# Antibody design against a leucine-rich repeat from Mesangiospermae

Target sequence: MLGSSSERDLMWNNITGSIPTEIGNIASLELLLLNGNQFSGSLPDEIGLLTKLKRLQVDENQLSGPIPISFANLTSVRHLHLNNNSFSGQIPSELSKLPNILHLLLDNNNFTGYLPPEFSNISSLRILYVPLIISNNFILYFWKL

Starting antibody Fv, numbered sequentially along each chain: VH: QVQLVQSGAEVKKPGSSVKVSCKASGGTYRYYVISWVRQAPGQGLEWMGWILLQDGITNYAQKFQGRVIITADESSNTAYMELNSLKSEDTAVYYCAKVHLLWLLSPDPDSDRYRLIWGQGTMVTVSS VL: DIVLTQTPLSLPVSLGDQASISCRSSQSLNYDDDYSFLHWYLQKPGQSPKLLIYKASNRASGVPDRFSGSGSGTDFTLKISRVEAEDLGVYFCSQLDDLPIWTFGAGTKLELK

Folding the sequences together gives this model.
Amino acid sequence: MLGSSSERDLMWNNITGSIPTEIGNIASLELLLLNGNQFSGSLPDEIGLLTKLKRLQVDENQLSGPIPISFANLTSVRHLHLNNNSFSGQIPSELSKLPNILHLLLDNNNFTGYLPPEFSNISSLRILYVPLIISNNFILYFWKL
Amino acid sequence: QVQLVQSGAEVKKPGSSVKVSCKASGGTYRYYVISWVRQAPGQGLEWMGWILLQDGITNYAQKFQGRVIITADESSNTAYMELNSLKSEDTAVYYCAKVHLLWLLSPDPDSDRYRLIWGQGTMVTVSS
Amino acid sequence: DIVLTQTPLSLPVSLGDQASISCRSSQSLNYDDDYSFLHWYLQKPGQSPKLLIYKASNRASGVPDRFSGSGSGTDFTLKISRVEAEDLGVYFCSQLDDLPIWTFGAGTKLELK
């Protein structure tokens, strides 16, 4: 049941299907925890409307397609866990503009291209996991402390 | 599920080094560290540092920086903690523990993926 | 560095008593608005520590409901509503964050009078 709740916690179930675009209508949403399911299809751009969202965890699913550029609008997000899916394309450099990002987990996907060099400028990061890039292996796991 | 098996007890002389192993079996290696904690007889627990088994990245407690070397052999799923320049106050039980980085974000930390697991401990005695 | 101060260091009890143990942190442990990075362990002689409470107030699996944790920020409490013989041992508060850096209190020995 969707409502005015600030939380959607469905992790580690056997849920299938796609993430509905209507999730973007829940403006109060602070936690969206869908990890460990069998969700498929692409991430809806409408998630980027969730300006109060602090934690987006969709890791360990069968999601595909690109990371929506609209995720750069997630100004409250601290935890962005996208690992262990089939996401593709170039990791958007616009994610470097997220003002509160602490954890950015992007590994175990099908990304191509390069790690955006702007990610070295994200002063808020505590943990960055990124894919091994075919021609260069470079990983920045712990940004500070 | 994941198990951590440590090497056996050791008796060492002051000034020498000790290297304790911690073999992980089962589970995945992504997003967890092997953390090292020691406990002197009758005393509390003291964190020494950790290693991300997959990539060899380490983090050391300030007290042990320069004396402890934590390494990993990914092919055997084994972490090692080496403590140099041993003194009598280094006599302790040395524990390894598996800590998943996302453990605190899970509503079910008892799942096999997130569960905090301790090794059995390795007694290291430093005496002349 | 974070310092965790437990009180008392020794807590003599009779079976059936209520017990209360305090842990004070030198810095706030409200690392994320959603939770505090404060945990409680029980260690019996010759054994590794066993997790009782995580994130200040959540009981680990298999932990009886007579154990409860509370607090936030810098002040935390573990309570045992009716002490049983199996509860005797040393209780540690601990800070474990997302890096994960681990800090332990000195311990509180729960023992029979």

All structures and binding effects here were computed, and only experiments could confirm them.

## Light Y35M and L99W

In CDR-L1, light Y35 grazed target R55, while light L99 in CDR-L3 rested against target R126. Replacing them with methionine and tryptophan gave a predicted loss, and the starting design remained the current lead. The variant could not be placed reliably on the target, so contacts offered no explanation.

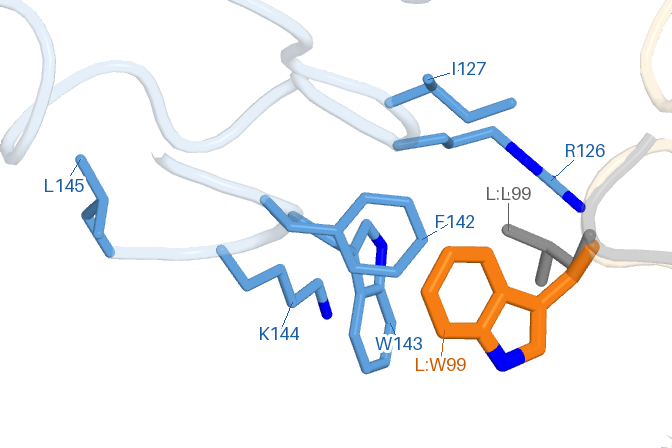
Light L99W near target R126, F142 and W143, with the old side chain gray, the new one orange and target residues blue. Throughout, dashed lines are the polar contacts of just the one model drawn; a bond that most other predictions lack is treated as absent in the text.

## Heavy D108R and D112E

Neither of these CDR-H3 aspartates had a steady target contact. With arginine and glutamate in their places, predicted binding was improved, and the variant became the current lead.

Heavy R108 formed salt bridges with target E7 and D9, while heavy E112 remained unengaged. Presenting a positive charge to this acidic patch probably helped, although the pose also shifted and heavy Y31 gained hydrogen bonds to target N83 and N84.

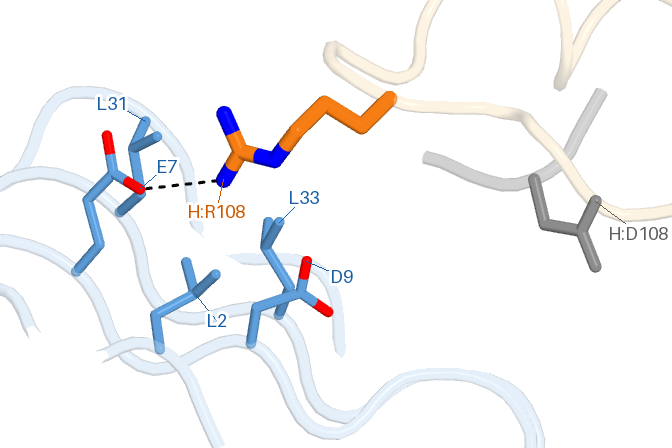
Heavy D108R near target E7 and D9, with the old binder laid onto the new pose.

## Heavy S106T and light P100L

Heavy S106 in CDR-H3 brushed target M11, R55 and Q57; light P100 in CDR-L3 had no lasting contact. The variant outperformed the current lead in silico, and both replacements were kept.

Heavy T106 settled against target M11, plausibly through threonine's extra methyl group. Light L100 found no steady partner, but neighboring light L99 reached target I127, and heavy Q54 and D55 gained hydrogen bonds to target Y129. Either replacement could have contributed.

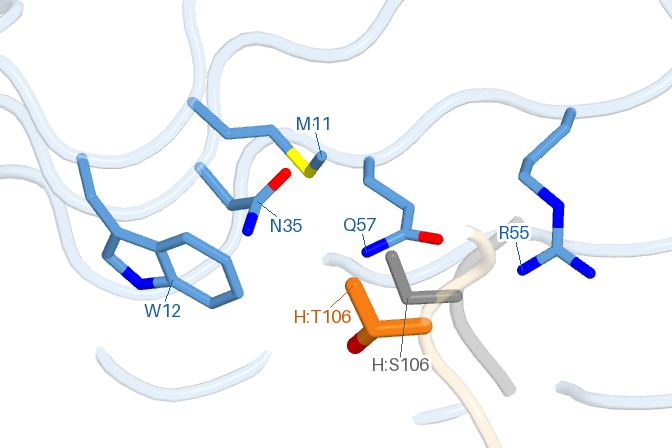
Heavy S106T near target M11, R55 and Q57.

## Heavy D55I and P107Q

Heavy D55 in CDR-H2 hydrogen-bonded to target Y129, and heavy P107 in CDR-H3 lay against target R55. Replacing both brought a large predicted loss, and the variant was discarded.

No dependable binding arrangement emerged. Isoleucine cannot make aspartate's side-chain hydrogen bond, and glutamine lacks proline's backbone restraint, so either might have been responsible.

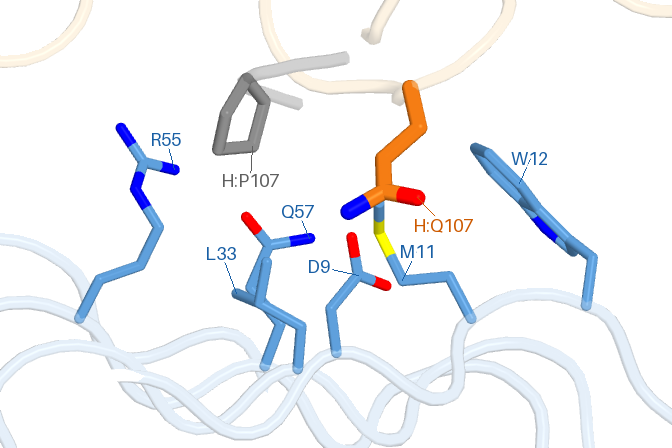
Heavy P107Q near target M11, L33 and R55, with the variant laid onto the earlier design's pose.

## Heavy R30Y and P109R

Heavy R30 in CDR-H1 only skimmed target N84 and N108, as heavy P109 in CDR-H3 did target W12. Predicted binding was reduced in this variant, so the current lead stood.

Heavy Y30 hydrogen-bonded to target N108, and heavy R109 met target M11 and formed a salt bridge with target D9. However, the hydrogen bonds from heavy Y31 to target N84 and from heavy D55 to target Y129 disappeared. The new contacts may have cost more than they supplied.

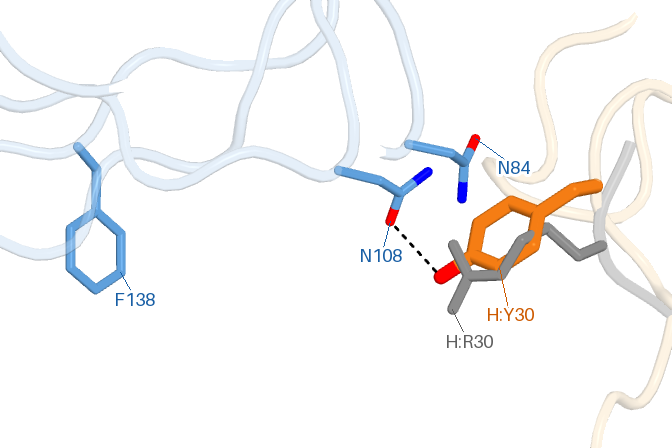
Heavy R30Y near target N84 and N108.

## Heavy Y114F

Heavy Y114 in CDR-H3 leaned against target W12. Removing its hydroxyl group produced a predicted gain, and the replacement was carried forward.

Heavy F114 kept the contact with target W12. Elsewhere, heavy R113 gained a salt bridge to target E60, while light Y35 lost a hydrogen bond to target R55. This single replacement suggested that the hydroxyl was dispensable, perhaps because a less polar ring suited the neighboring tryptophan.

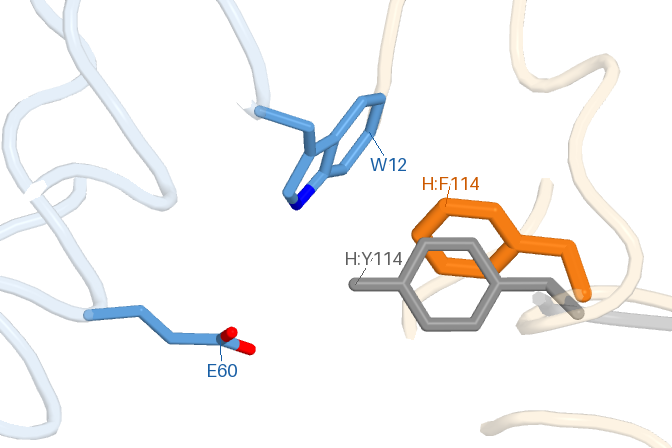
Heavy Y114F near target W12 and E60.

## Heavy T28S and P109V with light D97N

In the current lead, heavy T28 in CDR-H1 and heavy P109 had no steady contacts, and light D97 in CDR-L3 made only glancing contact with target R126. Together, the replacements improved predicted binding and were retained.

Only heavy V109 engaged the target steadily, resting against target W12. A small hydrophobic side chain plausibly suited that ring, but its effect was not isolated. Heavy Y31 also gained a hydrogen bond to target N108.

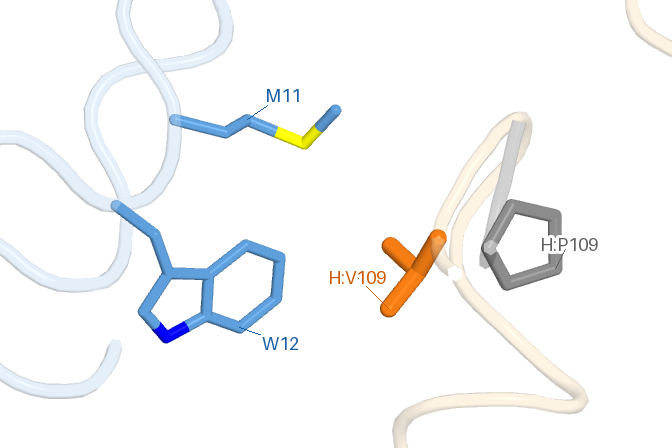
Heavy P109V near target M11 and W12.

## Heavy D55N and V109E

Heavy D55 lay against target Y129 and hydrogen-bonded to it, while heavy V109 touched target W12. The variant underperformed in silico and was set aside.

Heavy N55 had no steady contact, suggesting that a neutral amide was a poor substitute for the carboxylate. Heavy E109 traded nonpolar contact with target W12 for a hydrogen bond, and the salt bridge from heavy R113 to target E60 was lost. Either replacement could explain the decline.

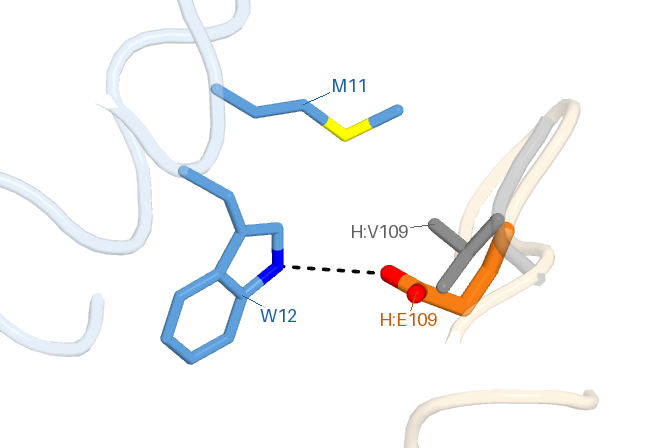
Heavy V109E near target M11 and W12.

## Heavy L102F and light L99M

Heavy L102 in CDR-H3 sat loosely beside target D59, E60, N83 and L105. Light L99 nestled against target R126, W143 and L145. Predicted binding was sharply reduced, and neither replacement was kept.

Heavy F102 contacted target L105. Light M99 kept target R126 but exchanged target W143 and L145 for I127, F142 and K144. Heavy L105 lost target I127, and light Y31 lost its hydrogen bond to target R126. The new shapes may have disturbed neighboring side chains, though the contacts did not clearly explain so large a loss.

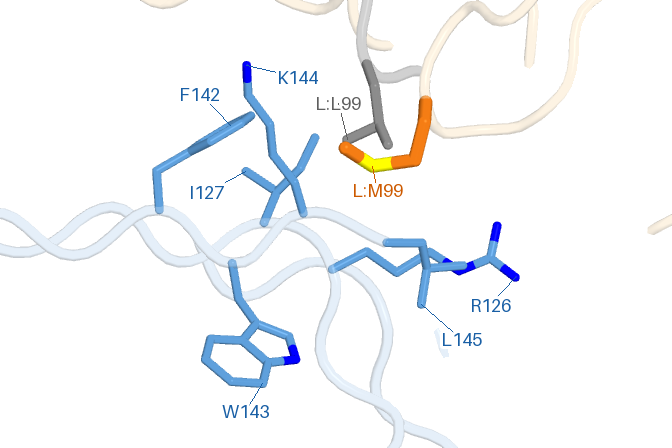
Light L99M near target R126, I127, F142 and W143.

## Heavy R108F and light D34E

Heavy R108 formed salt bridges with target E7 and D9, and light D34 in CDR-L1 formed one with target R55. The result was a predicted loss, leaving the current lead in place.

Light E34 preserved its salt bridge, whereas heavy F108 lay against target L31 and L33. Heavy W50 and light L99 also lost target W143. Hydrophobic contact probably failed to compensate for the lost charge pairing, although the longer light-chain residue may have mattered too.

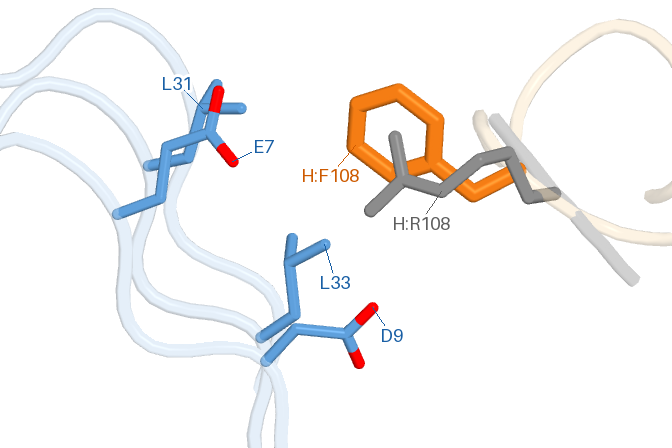
Heavy R108F near target E7, D9, L31 and L33.

## Heavy H100N and D110S

Neither of these CDR-H3 residues touched the target consistently. The variant outperformed the current lead in silico and replaced it.

The new residues also lacked steady contacts. Heavy R30 gained a hydrogen bond to target N84, and heavy R113 exchanged its salt bridge with target E60 for contact with target W12, which heavy T106 and F114 lost. The benefit may have come through loop shape, but the contacts did not establish a cause.

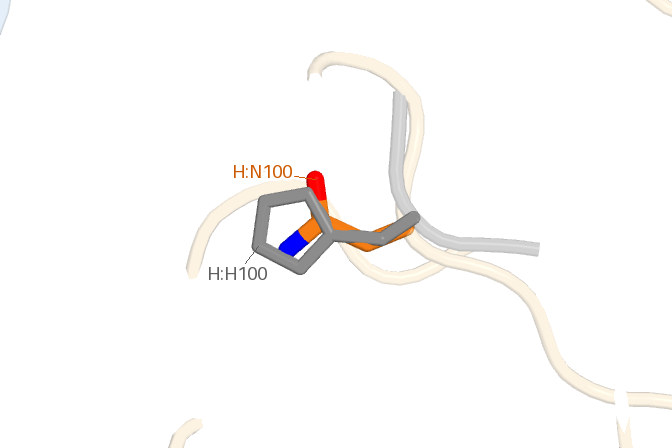
Heavy H100N, with no target residue close enough to be drawn.

## Heavy P107N and light D98W

Heavy P107 rested against target R55. Light D98 in CDR-L3 hydrogen-bonded to target H103 and formed a salt bridge with target R126. The variant underperformed severely in silico and was dropped.

Its position on the target was uncertain. Tryptophan removed a charge partner and added bulk, while asparagine removed proline's rigidity; their effects could not be separated.

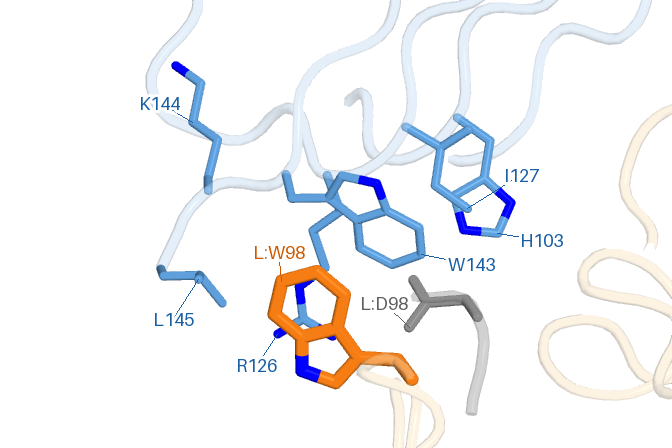
Light D98W near target H103 and R126.

## Heavy D55N and light D98E

Heavy D55 hydrogen-bonded to target Y129, while light D98 linked target H103 and R126. These conservative replacements caused a large predicted loss and were not retained.

Heavy N55 left target Y129 and merely grazed target L140. Light E98 kept the salt bridge and reached target I127, but lost the hydrogen bond to target H103. Charge alone was apparently insufficient, and aspartate's shorter reach may have mattered, although heavy D55N could share the blame.

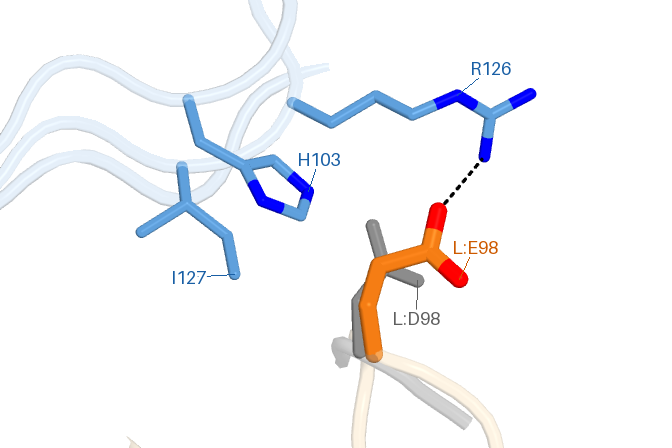
Light D98E near target H103, R126 and I127.

## Heavy L102E

Heavy L102 made faint contact with target D59, N83 and L105. Glutamate here reduced predicted binding, and the current lead was kept.

Heavy E102 hydrogen-bonded to target W12 and N35 but sat close to the similarly charged target D59. Heavy R30 lost its hydrogen bond to target N84, and heavy Y31 lost those to target N83 and N84. Repulsion and this disruption probably outweighed the new bonds.

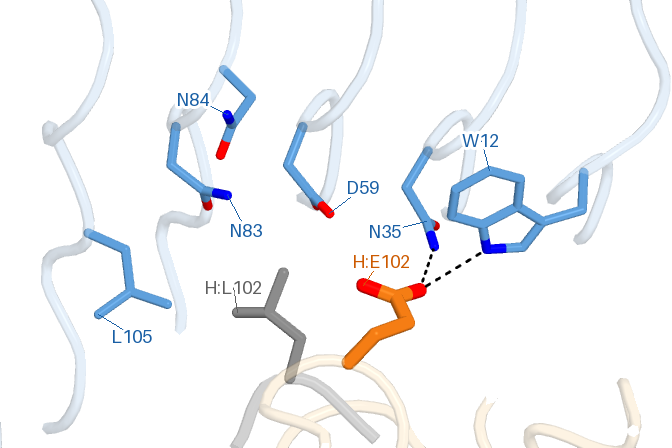
Heavy L102E near target W12, N35 and D59.

## The resulting design

The best design carried heavy T28S, H100N, S106T, D108R, P109V, D110S, D112E and Y114F, with light D97N and P100L. It showed a large predicted gain over the start and a confidently modelled interface.

Final sequence: VH: QVQLVQSGAEVKKPGSSVKVSCKASGGSYRYYVISWVRQAPGQGLEWMGWILLQDGITNYAQKFQGRVIITADESSNTAYMELNSLKSEDTAVYYCAKVNLLWLLTPRVSSERFRLIWGQGTMVTVSS VL: DIVLTQTPLSLPVSLGDQASISCRSSQSLNYDDDYSFLHWYLQKPGQSPKLLIYKASNRASGVPDRFSGSGSGTDFTLKISRVEAEDLGVYFCSQLNDLLIWTFGAGTKLELK

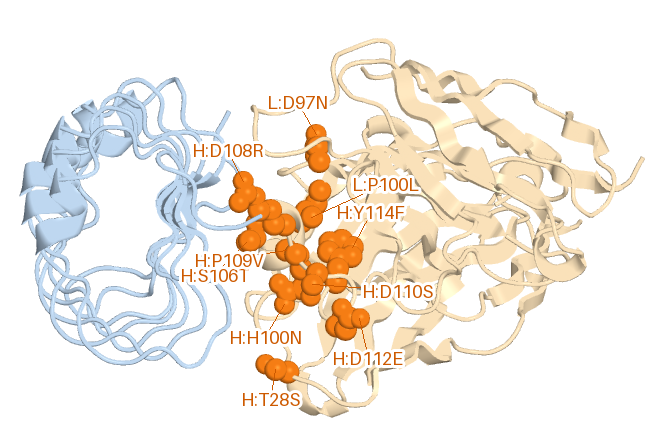
The whole final complex, with the target pale blue, the binder pale orange and side chains that differ from the start as orange spheres.

## What the predictions favor

The predictions favored matching charges: arginine at heavy 108 for target E7 and D9, and aspartates at light 32 to 34 for target K54 and R55. Aspartate also suited light 98, between target H103 and R126, and heavy 55, beside target Y129. Heavy R30 and Y31 supplied hydrogen bonds around target N84 and N108.

Nonpolar contact suited the region around target M11 and W12, met by heavy T106, W103 and V109; phenylalanine was preferred to tyrosine at heavy 114. Target F142 and W143 were covered by hydrophobic side chains, including heavy W50, L52, I57 and L101 and light L99 and L100.

The clearest thing to avoid was glutamate at heavy 102, near target D59. Variants replacing heavy D55 or P107, or light D98 or L99, all underperformed in silico, as did those with a charged residue at heavy 109, although each carried another replacement. Overall, the predictions favored adding contacts while preserving the existing hydrogen bonds around target N84, H103 and Y129.